Side-chain swaps in a minibinder against an HTH hxlR-type domain-containing protein

The target is an HTH hxlR-type domain-containing protein.

Target sequence: MVNFTVKGNNYNCYIAFTLELISGKWKTLILWYLIDGKKRFGELQKLMPLCSQRMLTRQLRELERDGIIVRKIYKQIPPKVEYSLSQQGETLTPMLKFACDWGTKRADRMNGKIDNKKPTTPQIFLES

Starting minibinder: GEEVRDTFQFLDERAEDVDYADPALKARVERLLDLADRLLQQGRDDEAARVLRVAERGIREAEEDQRRRA

All structures and outcomes here are computed predictions, and none has been confirmed by experiment.

1. The first design makes the swap F8D and ranks far lower than the starting sequence. In the binder's first helix, Phe8 rests against target Gln53 and Arg54; with Asp8, no reliable complex is predicted. An acid might pair with the arginine, but that apparently cannot replace the broad surface of the ring.

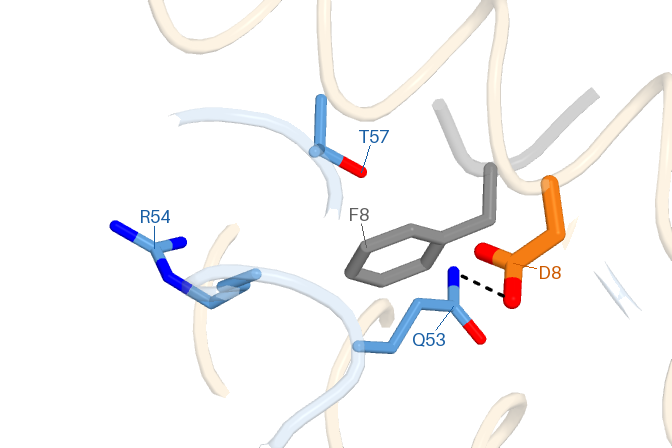
F8D beside target Gln53, Arg54 and Thr57, with the old side chain gray, the new one orange and target residues blue. Dashes in these pictures mark polar contacts in a single prediction; some don't hold up in repeat predictions, and the text doesn't count them.

2. F8R, also made on the starting sequence, brings a large predicted loss. The binder again has no dependable placement. Since both charges fare badly, the likely common cause is the removal of aromatic packing against target Gln53 and Arg54.

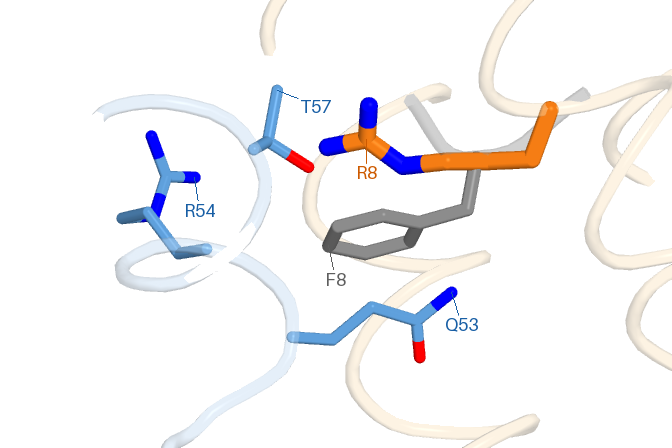
F8R with target Gln53, Arg54 and Thr57.

3. E16Y, further along the first helix, is expected to hurt. Binder Glu16 forms salt bridges with target Arg58 and Arg61, whereas Tyr16 only grazes them, and binder Glu13 stops packing against Arg61. The ring seems to offer little in return for the lost charge.

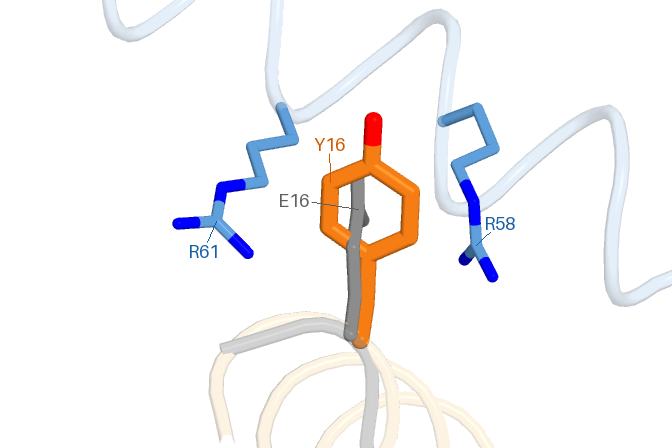
E16Y near target Arg58 and Arg61.

4. With E16L, predicted affinity decreases sharply. Leucine cannot form the glutamate's salt bridges to target Arg58 and Arg61, and its branched shape may fit poorly. The modelled complex is too uncertain to show why it fares worse than tyrosine.

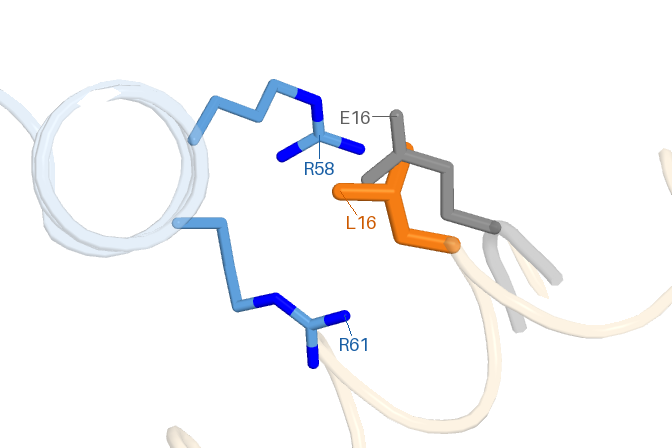
E16L alongside target Arg58 and Arg61.

5. D37E, in the binder's second helix, ranks far lower. Binder Asp37 lies against target Ser52, Gln53 and Arg54 and hydrogen-bonds to the backbone of the last two. Glutamate keeps the charge but yields no trustworthy binding geometry, suggesting that its extra methylene pushes the carboxylate out of position.

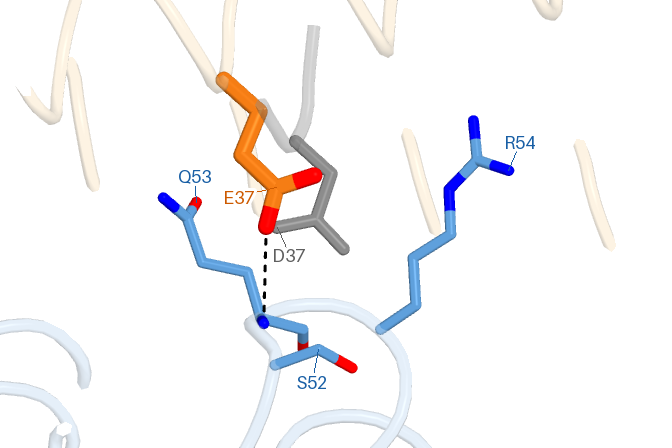
D37E with target Ser52, Gln53 and Arg54.

6. Q9K is expected to reduce affinity greatly. Gln9, in the binder's first helix, touches target Phe41 and Tyr83 and hydrogen-bonds to the tyrosine. Lys9 leaves the binder's placement unresolved, perhaps because a long, charged side chain is costly to bury here.

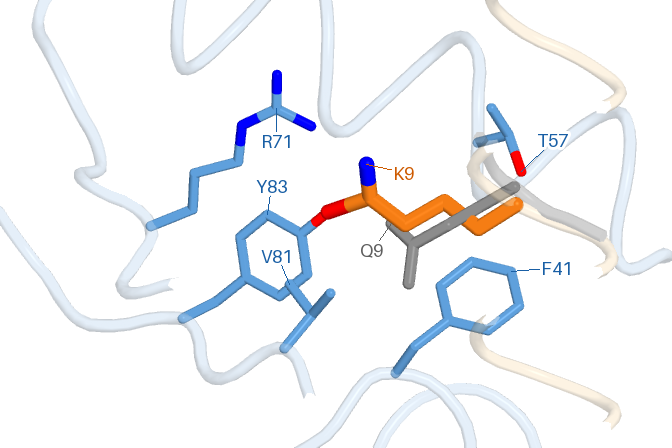
Q9K among target Phe41, Thr57, Arg71, Val81 and Tyr83.

7. Q9G gives a predicted gain. Gly9 gives up the hydrogen bond to target Tyr83 and only brushes target Phe41 and Thr57. Binder Glu2 shifts its packing from target Arg40 toward Glu43 and Lys46, while binder Asp6 stops packing against target Val81. Removing the side chain may let the helix settle differently, though the contacts do not establish this. The design becomes the running best.

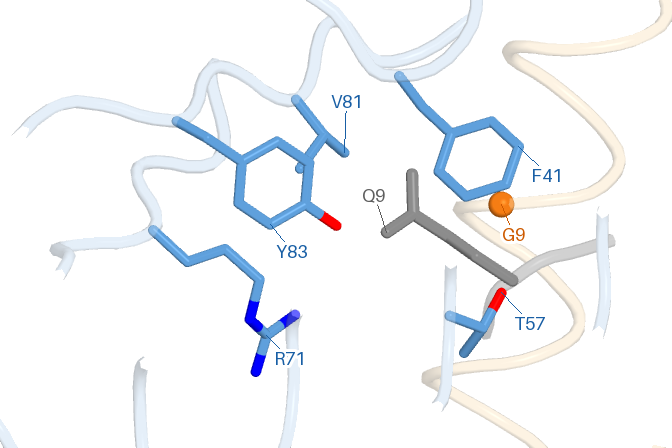
Q9G among target Phe41, Thr57, Arg71, Val81 and Tyr83.

8. Adding D34E to the running best leaves predicted affinity essentially unchanged. At this second-helix position, either acid forms a salt bridge with target Arg54. A flexible arginine side chain probably accommodates extra length more readily than the backbone facing binder Asp37 does. The swap is not kept.

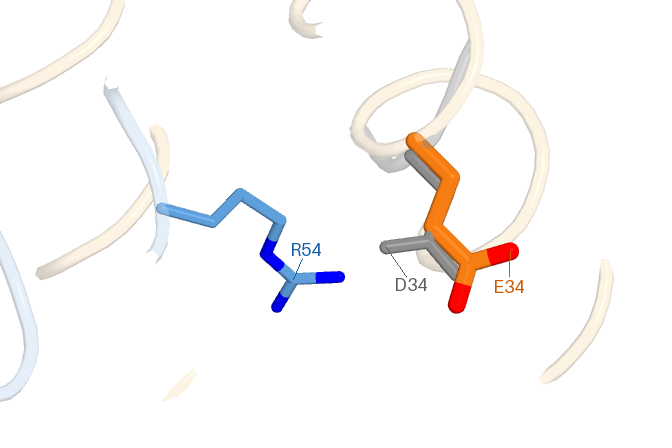
D34E beside target Arg54.

9. The design with D37L shows a large predicted loss. In the running best, binder Asp37 hydrogen-bonds to the backbone of target Gln53 and lies against Gln53 and Arg54. A leucine side chain cannot make that bond, and no convincing complex emerges. Together with D37E, this suggests that both polarity and reach matter.

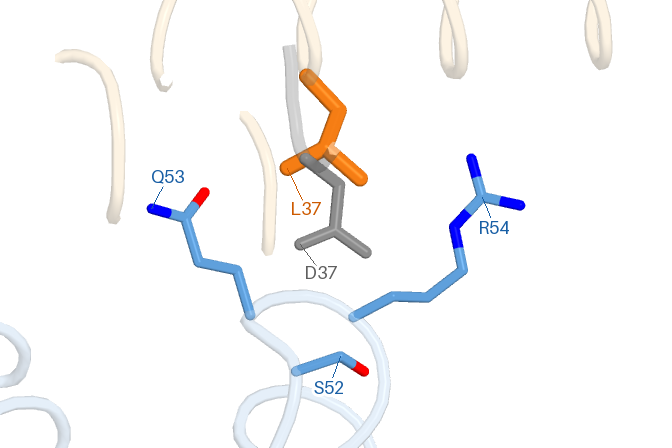
D37L with target Ser52, Gln53 and Arg54.

10. E16A ranks about level with the running best. With Gly9 present, binder Glu16 leans on target Arg61 without its earlier salt bridges, so there may be less to lose. Ala16 makes only faint contact with that arginine, while binder Asp37 regains a hydrogen bond to the backbone of target Arg54. Glu16 stays.

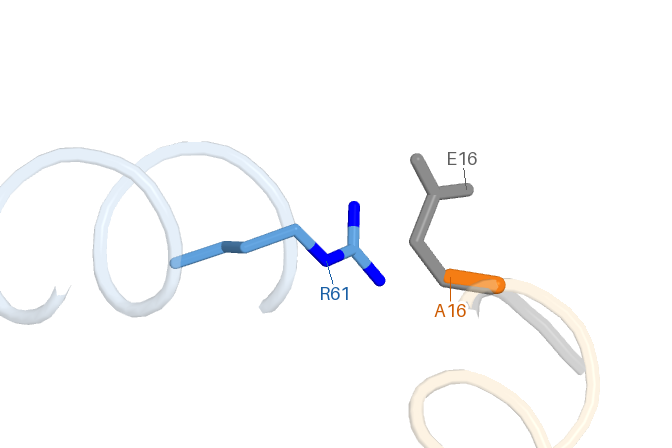
E16A next to target Arg61.

11. L33W is expected to hurt badly. Leu33, in the binder's second helix, only skims target Arg54, yet tryptophan leaves the bound arrangement in doubt. A light contact need not mean spare room: the indole may crowd the arginine or disturb the binder's own fold.

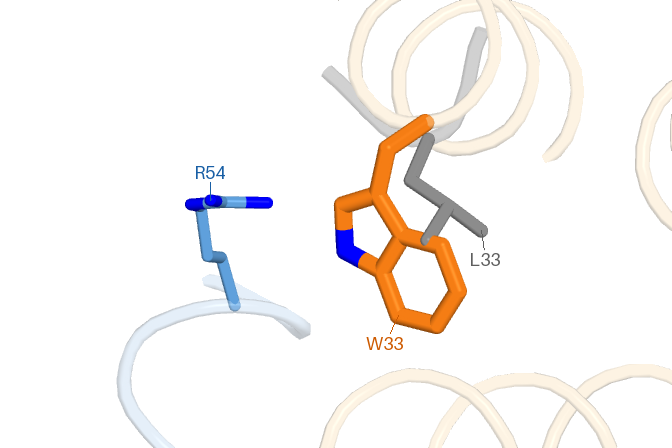
L33W near target Arg54.

12. Predicted affinity decreases with D34G. The salt bridge from binder Asp34 to target Arg54 gives way to a marginal contact. Because glutamate is tolerated here, the negative charge is probably what counts, although glycine may also loosen the helix.

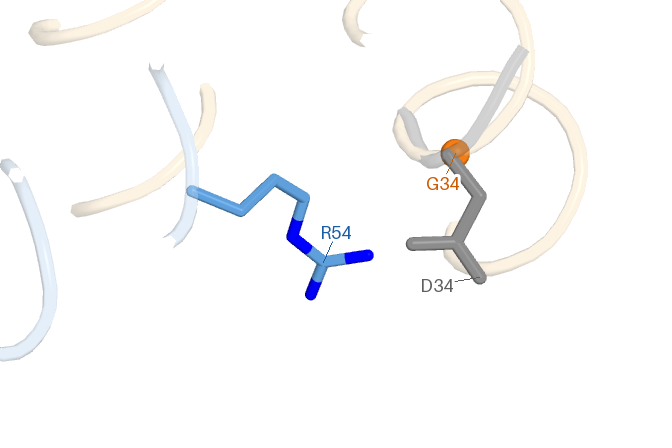
D34G beside target Arg54.

13. E16M is expected to enhance affinity. Where binder Glu16 rests on target Arg61 alone, Met16 also reaches target Thr57. Binder Asp37 recovers its bond to the backbone of target Arg54, but that also happens with alanine, without a gain. The added packing of a flexible, unbranched side chain is thus the likelier cause. The running best now carries Q9G and E16M.

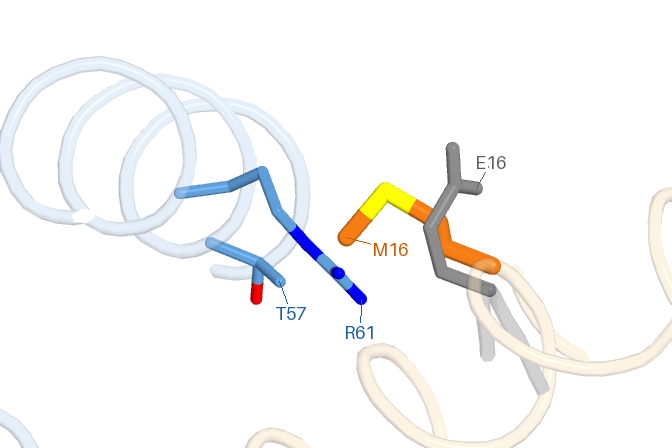
E16M with target Thr57 and Arg61.

14. M16G ranks lower than the running best. Binder Gly16 loses the packing against target Thr57 and scarcely meets target Arg61. New contacts, including a salt bridge from binder Asp17 to target Arg71, apparently fail to compensate. This supports a packing role for methionine, though glycine's poor helix propensity could contribute.

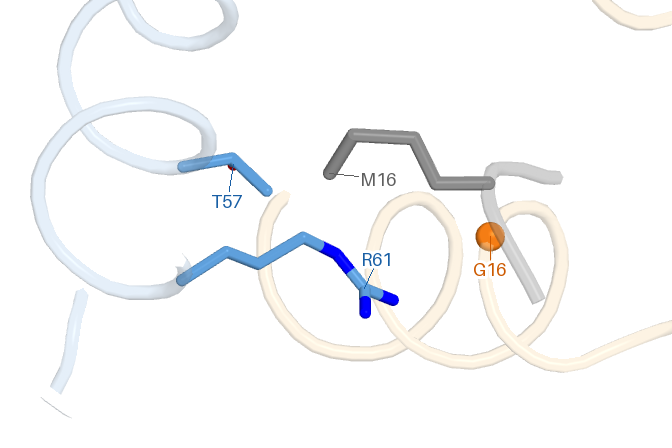
M16G with target Thr57 and Arg61.

15. E13R, a charge reversal in the first helix, increases predicted affinity. Binder Glu13 forms a salt bridge with target Arg71 and a hydrogen bond with target Tyr83, but sits near the like charge of target Glu64. Arg13 pairs with Glu64 and lies along target Arg61 and Arg71. Turning that repulsion into attraction seems to outweigh both the nearby positive charges and the lost hydrogen bonds, including those from binder Gln41 to target Gln45 and Gln53. E13R joins the running best.

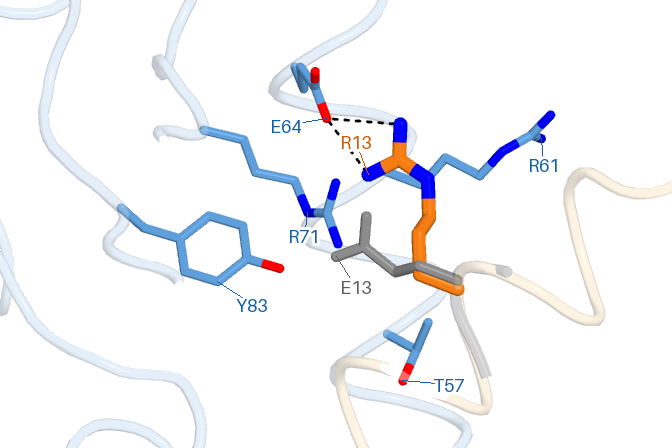
E13R among target Thr57, Arg61, Glu64, Arg71 and Tyr83.

16. E2R, a charge reversal near the binder's N terminus, produces a predicted loss. Binder Glu2 forms salt bridges with target Arg40 and Lys46 while lying close to target Glu43. Arg2 pairs with Glu43 but forfeits both original partners, which are probably worth more than the repulsion it relieves.

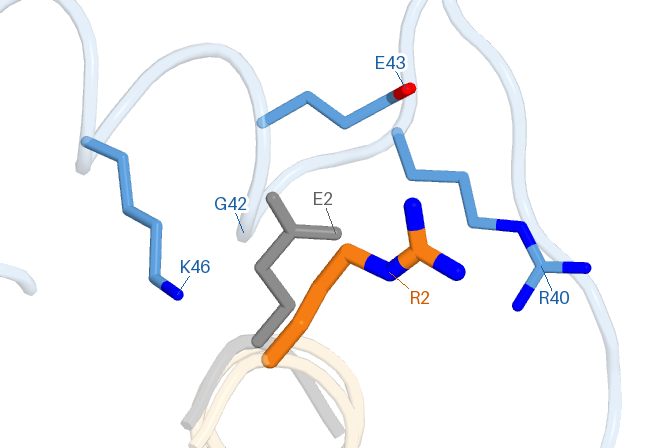
E2R with target Arg40, Gly42, Glu43 and Lys46.

17. F10Y makes no appreciable difference to the ranking. In the binder's first helix, Phe10 contacts target Pro79 and Val81, whereas Tyr10 keeps only the proline contact. The added hydroxyl finds no evident partner on the target, and Phe10 is retained.

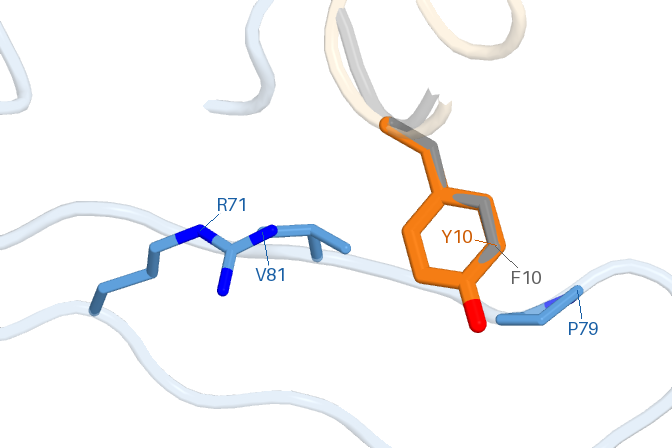
F10Y near target Arg71, Pro79 and Val81.

The best design overall comes from design 15 and combines Q9G, E13R and E16M. It ranks far higher than the start, and its interface is predicted with confidence.

Final sequence: GEEVRDTFGFLDRRAMDVDYADPALKARVERLLDLADRLLQQGRDDEAARVLRVAERGIREAEEDQRRRA

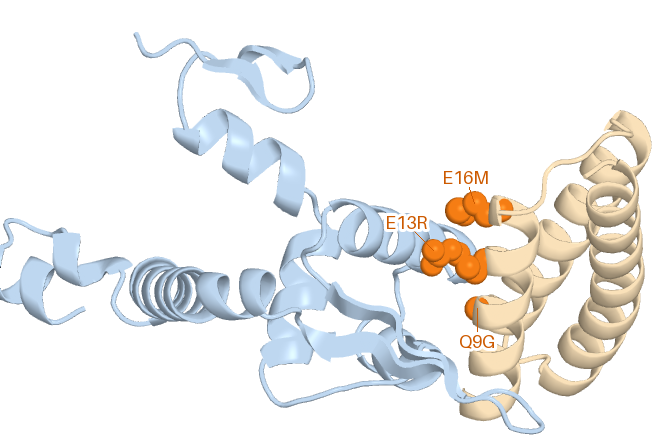
The final complex, with the target pale blue, the binder pale orange and the side chains changed by Q9G, E13R and E16M as orange spheres.

The predictions favor a binder that surrounds target Gln53 and Arg54 with closely fitted side chains. On the binder, that means an aromatic ring at position 8, aspartate at 37 to hydrogen-bond to the target backbone, either acid at 34 to pair with Arg54, and leucine rather than tryptophan at 33.

Along the first helix, they favor glycine at 9 and, with that glycine present, methionine at 16 against target Thr57, Arg58 and Arg61. Position 10 accepts phenylalanine or tyrosine beside target Pro79. Although the site is rich in basic residues, charge is best matched locally: glutamate at binder position 2 for target Arg40 and Lys46, but arginine at 13 for target Glu64.

The swaps predicted to cost most are a charge at binder position 8, lysine at 9, tryptophan at 33, glutamate or leucine at 37 and, in the starting sequence, leucine at 16. The predictions also argue against arginine at 2, glycine at 16 or 34 and, again in the starting sequence, tyrosine at 16.